# Side chain by side chain: a minibinder against mouse CEACAM5

The starting design is an 81-residue helical minibinder that rests its first and fourth helices on the Ig-like V-type domain of mouse CEACAM5, a cell adhesion molecule. All structures here, and all verdicts on whether binding rises, falls or holds, are computed rather than measured.

Target sequence: PLQVKIESLPQNVAVGKTVLLLVHNLPEDFQAFFWYKSAYRRDTYKIAEYKRAMDATILGSAYSSREFIYNNGSMLIIDVTEDDAGYFLLEILREDLKIEKAYIQLHVN

Starting binder: VSEEMIVLHALTFQAFDAGDKKAFRKLLKEHLKVVQKELKNYKGQDRKNVKEIIKIAKRILKTDKGIEKGLRRIIKLMFKL

This is the structural model for those sequences.
């Protein structure tokens, strides 16, 4: 099976503009996924969690009102700020309790 | 919601951000075509949400009014598909 991966559209986004973090190959058997913002790859802060059974999004402490998360895992960020630069981590909990991870570095001009 | 719809909406919003009126209109028309094509795949409340997306897109193309508010509304509707 294909690995989950994230594509940034665009790869470099200007402050005040919009970026899509497009998710490919989200496992069909996912039960939840989690988006995190990482500073320096050690400290991670939850932006949001989507629970499939409840069709519900639970907001985390790093949520800034500028993130919109689709049921396929993709995340749209509007009104981008300098603080958005850096690594985003997507964790996917599967029905068999295995966890898949992907991350992407967002470059902000 | 389909990947094609997500991507077209993001590109449309980005063209709006850039002030590129020609690109914006082209992308919004393409977005509208995809939404109309996929309407039959939705039922119940989802179908109503897709119809609202179509209404918003058509109004923007006709009037050039309320563009940012309309695009943000479309995001919210798509978020639930």

Helix 1 lies across the target's Leu20 and Leu22 and hydrogen bonds to the loop carrying its Lys17 and Thr18. Helix 4 covers the target's Phe68, Tyr70 and Leu76, with charged side chains near target Asp79. This design is the first running best.

## Glu3Leu and Val7Met

Binder Glu3 and Val7 both lean on target Leu22. What happens with leucine and methionine in their places?

The mutant is far inferior by the score. It has no reliably predicted pose, so contacts cannot explain the drop or assign it to either replacement.

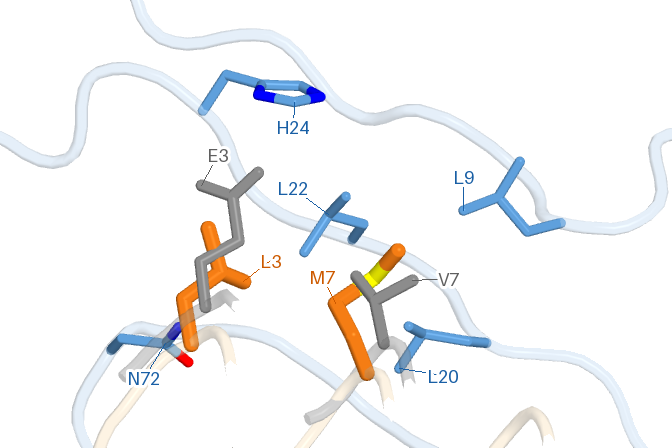
Glu3Leu and Val7Met near target Leu20, Leu22 and His24, with old side chains gray, new ones orange and target residues blue. Throughout, dashed lines are the polar contacts of just the one model drawn; only those that persist from model to model count as bonds in the text.

## Asp17His and Ile75Met

Binder Asp17 hydrogen bonds to target Lys17 and Thr18, while Ile75 sits against target Phe68 and Leu76. How do histidine and methionine compare?

By the score, this pair is inferior. The binder's placement is too uncertain to show which site is responsible.

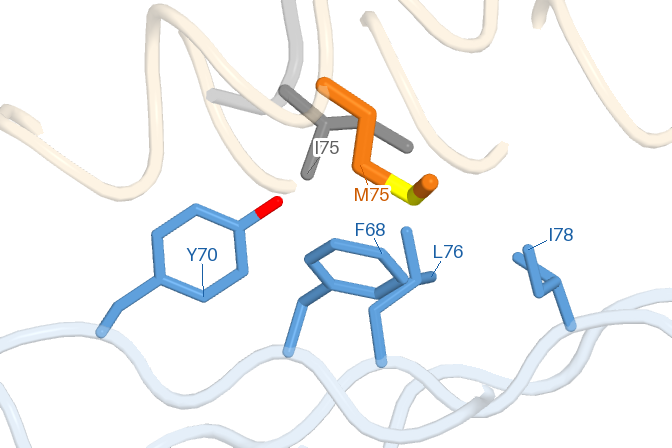
Ile75Met among target Phe68, Tyr70, Leu76 and Ile78.

## Ile75Ala

What if binder Ile75, which touches target Phe68 and Leu76, shrinks to alanine?

The result is far superior by the score and becomes the running best. Ala75 keeps only the Phe68 contact, but others appear: binder Phe13 meets target Thr18, Arg72 meets target Ile78, and Lys76 meets target Phe68. The smaller side chain probably lets both helices settle more snugly.

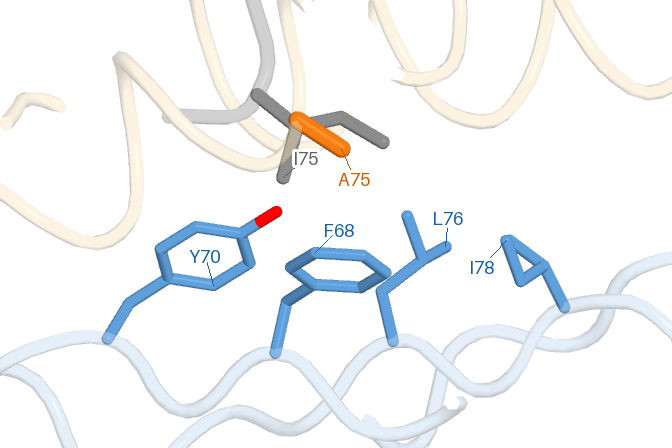
Ile75Ala among target Phe68, Tyr70, Leu76 and Ile78.

## Lys76Phe

Binder Lys76 now rests on target Phe68. Does an aromatic ring here make a difference?

The score is essentially unchanged, and the running best keeps lysine. Phe76 only grazes the target's ring, apparently too lightly to add useful packing.

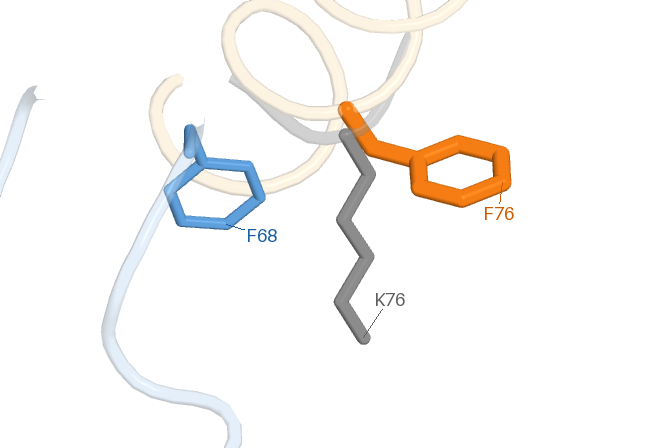
Lys76Phe beside target Phe68.

## Arg72Tyr and Leu81Ala

Binder Arg72 touches target Ile78 and forms a salt bridge with target Asp79, while Leu81 just brushes target Asn71. What do tyrosine and alanine do here?

The mutant scores about level with the running best and is set aside. Tyr72 gives up the salt bridge and lies against target Phe68 and Ile78, and Ala81 reaches target Leu59. Among other shifts, binder Lys76 leaves target Phe68, and binder Asp46 nears the similarly charged target Asp55. Gains and losses may cancel.

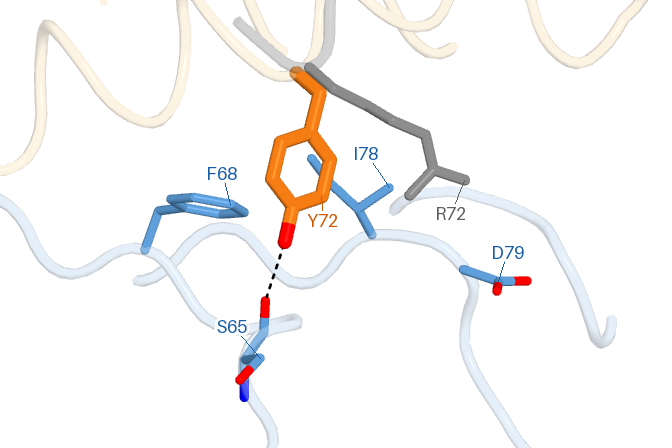
Arg72Tyr with target Ser65, Phe68, Ile78 and Asp79.

## Arg72His

How does histidine fare in place of binder Arg72, against target Ile78 and Asp79?

It is inferior by the score. His72 still touches Ile78 but makes no salt bridge. Shorter than arginine and mostly neutral, it likely loses the charge pairing without the extra packing seen with tyrosine.

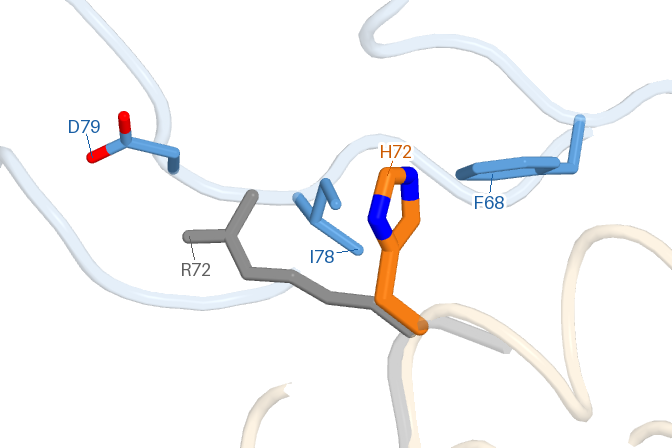
Arg72His with target Phe68, Ile78 and Asp79.

## Phe13Asn and Asp17Asn

Binder Phe13 covers target Thr18 and Ile78, and Asp17 hydrogen bonds to target Lys17 and Thr18. What if both become asparagine?

The score ranks this mutant far inferior. Asn13 touches only Thr18, and Asn17 rests on Lys17 with its hydrogen bonds gone. Lost hydrophobic cover and lost polar anchoring could both contribute.

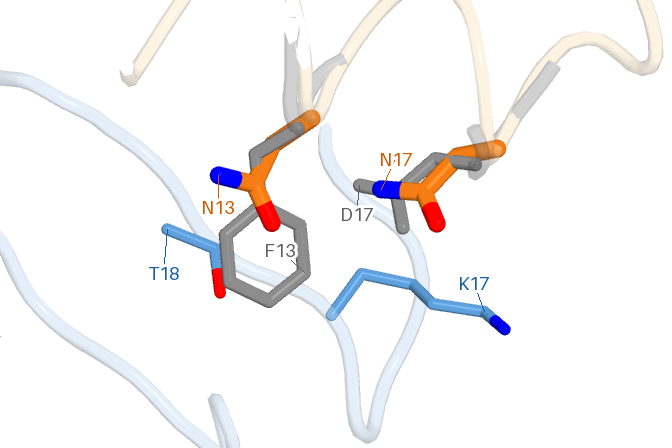
Phe13Asn and Asp17Asn near target Lys17 and Thr18, with the old binder laid onto the new pose.

## Glu68Lys and Lys76Phe

Binder Glu68 sits near target Asp79, and Lys76 touches target Phe68. What comes of lysine at 68 together with phenylalanine at 76?

The combination is superior by the score, and both replacements enter the running best. Lys68 forms a salt bridge with Asp79, while Phe76 again only skims Phe68. Since Lys76Phe alone made little difference, the gain probably comes from turning charge repulsion into attraction.

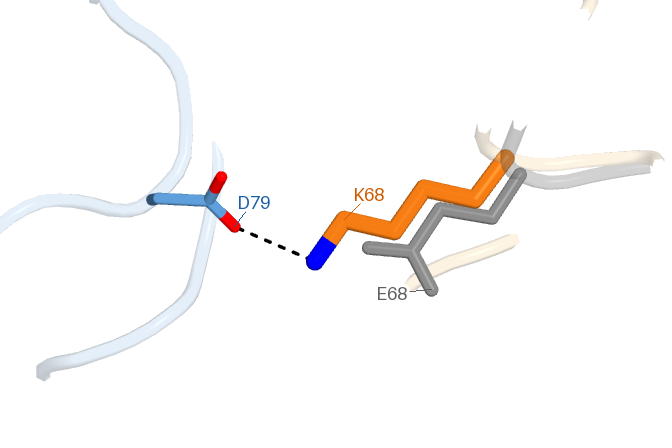
Glu68Lys beside target Asp79.

## Asp17Ile

Binder Asp17 hydrogen bonds to target Lys17 and to both the backbone and side chain of target Thr18. How does isoleucine behave here?

This single replacement is far inferior by the score. Ile17 stays against Lys17, but the hydrogen bonds vanish and binder Phe13 slips off Thr18. The loop seems to need a hydrogen bond acceptor, which a hydrocarbon side chain cannot supply.

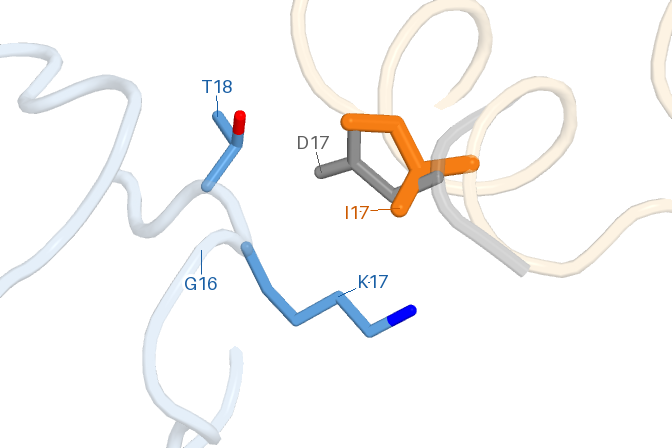
Asp17Ile beside target Gly16, Lys17 and Thr18.

## Glu3Pro and Ile6Ala

Binder Glu3 contacts target Leu22, and Ile6 contacts target Leu20 and Tyr70. What is the effect of proline and alanine?

The score is comparable, so the running best stands. Pro3 lightly touches target Leu22 and Asn72, and Ala6 keeps only Tyr70. New backbone hydrogen bonds from binder Val1 to target Asn71 and Asn72 may offset the thinner packing.

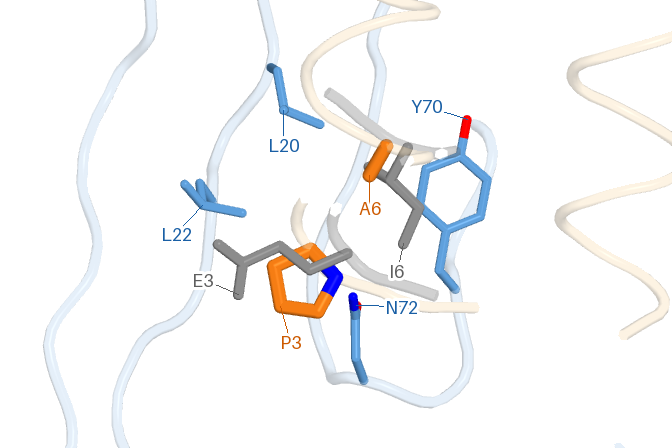
Glu3Pro and Ile6Ala with target Leu20, Leu22, Tyr70 and Asn72.

## Ile6Pro and Asp17Glu

Binder Ile6 spans target Leu20 and Tyr70, and Asp17 holds target Lys17 and Thr18. Where do proline and a longer acid leave the design?

They leave it inferior by the score. Glu17 preserves the hydrogen bonds and binder Arg72 regains a salt bridge to target Asp79, but Pro6 loses Leu20 and binder Gln14 no longer nestles against Thr18. Proline may strain the helix, or glutamate may crowd its neighbor; this pair cannot separate the two.

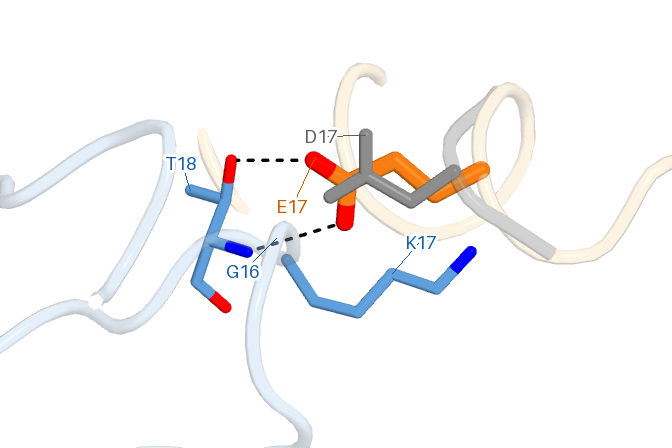
Asp17Glu beside target Gly16, Lys17 and Thr18.

## Gln14Ser and Lys68Leu

Binder Gln14 hydrogen bonds to the backbone of target Leu9 and Thr18, and Lys68 pairs with target Asp79. What follows from serine and leucine?

An inferior design, by the score. Ser14 scarcely reaches target Pro10, and Leu68 has no lasting partner. Helix 4 picks up contacts with target Phe68 and Tyr70, but binder Phe13 leaves target Ile78 and binder Asp17 loses part of its hydrogen bonding. The missing polar links likely outweigh the additions.

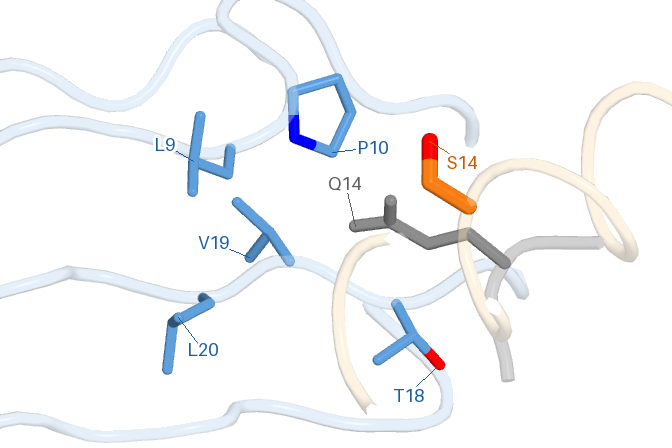
Gln14Ser near target Leu9, Pro10 and Thr18.

## Ile6Thr and Arg72Pro

Binder Ile6 lies on target Leu20 and Tyr70, and Arg72 on target Ile78. How does the interface respond to threonine and proline?

By the score, the mutant is inferior. Thr6 loses Leu20, and although Pro72 retains Ile78, the bridge from binder Lys68 to target Asp79 breaks. Proline lacks the backbone NH that a helix relies on and may distort helix 4, though neither replacement is tested alone.

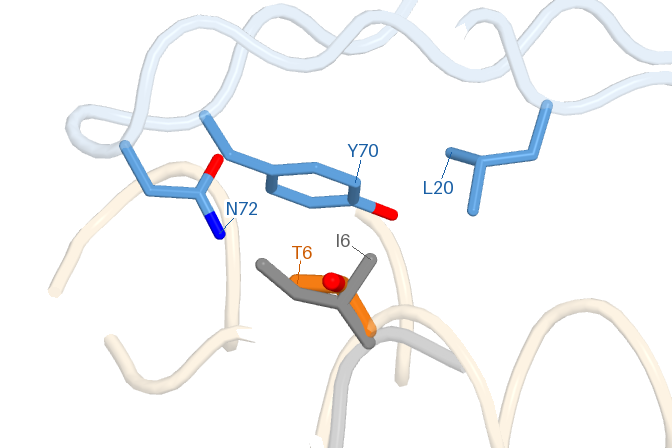
Ile6Thr with target Leu20, Tyr70 and Asn72.

## Ala75Val

Binder Ala75 touches target Phe68. What does the slightly larger valine bring?

Valine proves far inferior by the score, even though it adds a contact with target Leu76 and binder Arg72 bridges to target Asp79. The contacts alone do not explain this. Like the original isoleucine, valine branches close to the backbone, and that bulk may keep the helix from seating well.

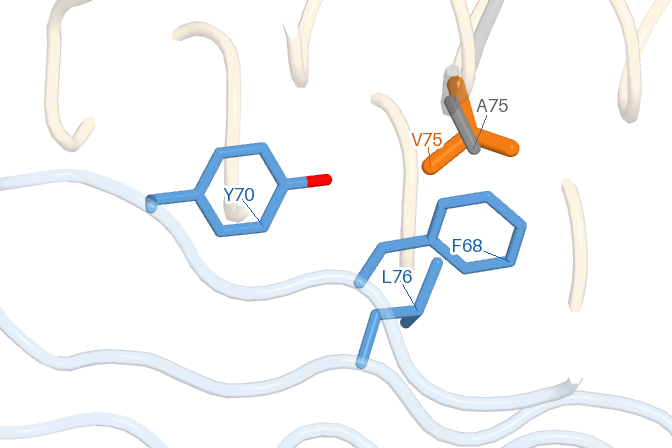
Ala75Val among target Phe68, Tyr70 and Leu76.

## Asp46Lys and Phe79Val

Binder Asp46, on helix 3, has no stable target contact, while Phe79 lies over target Thr57, Phe68 and Ile69. What happens with lysine and valine?

This mutant is superior by the score, and both replacements join the running best. Lys46 forms a salt bridge with target Asp55, and Val79 sits against target Phe68 and Tyr70. The new charge pair, the shifted packing or both could account for the gain.

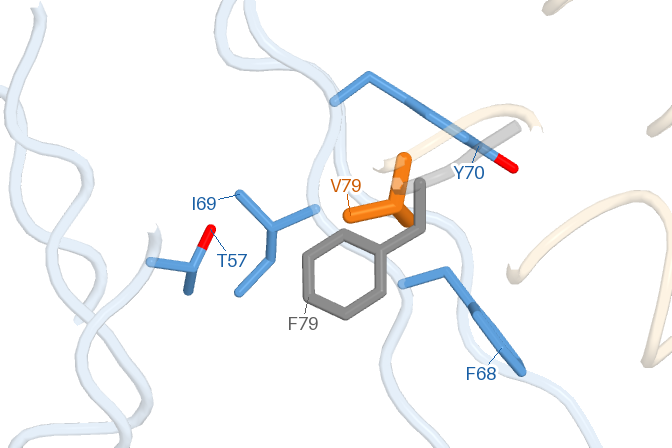
Phe79Val with target Thr57, Phe68, Ile69 and Tyr70.

## Ala10Phe and Phe13Glu

Binder Ala10 touches target Leu20, and Phe13 touches target Thr18 and Ile78. What if position 10 takes the ring and 13 becomes glutamate?

The score is about even, and neither replacement is kept. Phe10 spreads over target Leu9, Pro10, Thr18, Val19, Leu20 and Leu76. However, Glu13 loses Ile78 and binder Gln14 loses its hydrogen bonds to the target backbone, which plausibly cancels the broader packing.

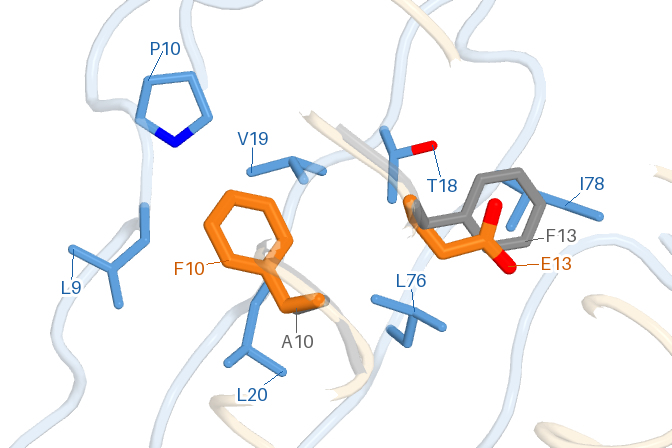
Ala10Phe and Phe13Glu near target Leu9, Thr18, Leu20, Leu76 and Ile78.

## The best design overall

The top-ranked design carries Asp46Lys, Glu68Lys, Ile75Ala, Lys76Phe and Phe79Val. It is far superior to the start by the score, and its interface is predicted with confidence.

Final binder: VSEEMIVLHALTFQAFDAGDKKAFRKLLKEHLKVVQKELKNYKGQKRKNVKEIIKIAKRILKTDKGIKKGLRRIAFLMVKL

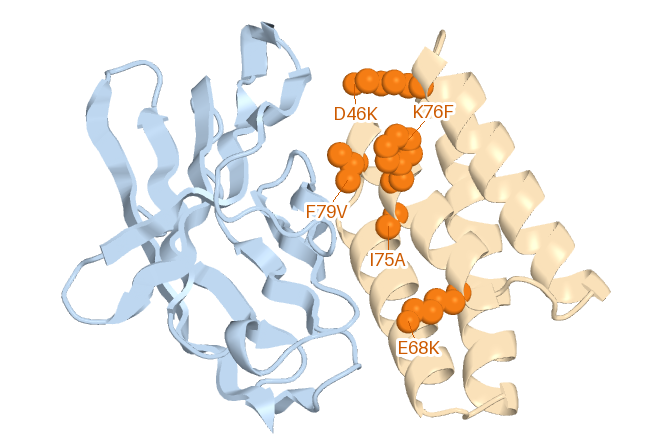
The whole final complex, with the target pale blue, the binder pale orange and side chains that differ from the start as orange spheres.

## What this target wants from a binder

On helix 1, the predictions favor polar anchors beside hydrophobic packing. Asp17 and Gln14 hydrogen bond around target Thr18, Phe13 covers target Ile78, and Ile6, Val7 and Ala10 line target Leu20 and Leu22.

On helix 4, they most clearly favor a small residue, alanine, at 75, with hydrophobic Met78 and Val79 against the target's Phe68 and Tyr70 patch. Position 76 accepts lysine or phenylalanine. Positive charges appear to suit the target's acids: Lys68 faces Asp79 and, on less direct evidence, Lys46 faces Asp55.

Predicted binding suffers with valine or isoleucine at binder position 75, isoleucine at 17 or histidine at 72, and probably with an acid at 68. Proline at 6 or 72 and serine at 14 also look best avoided, though each appears only in a paired replacement. Extra bulk seems to offer little when it displaces the hydrogen bonds already in place.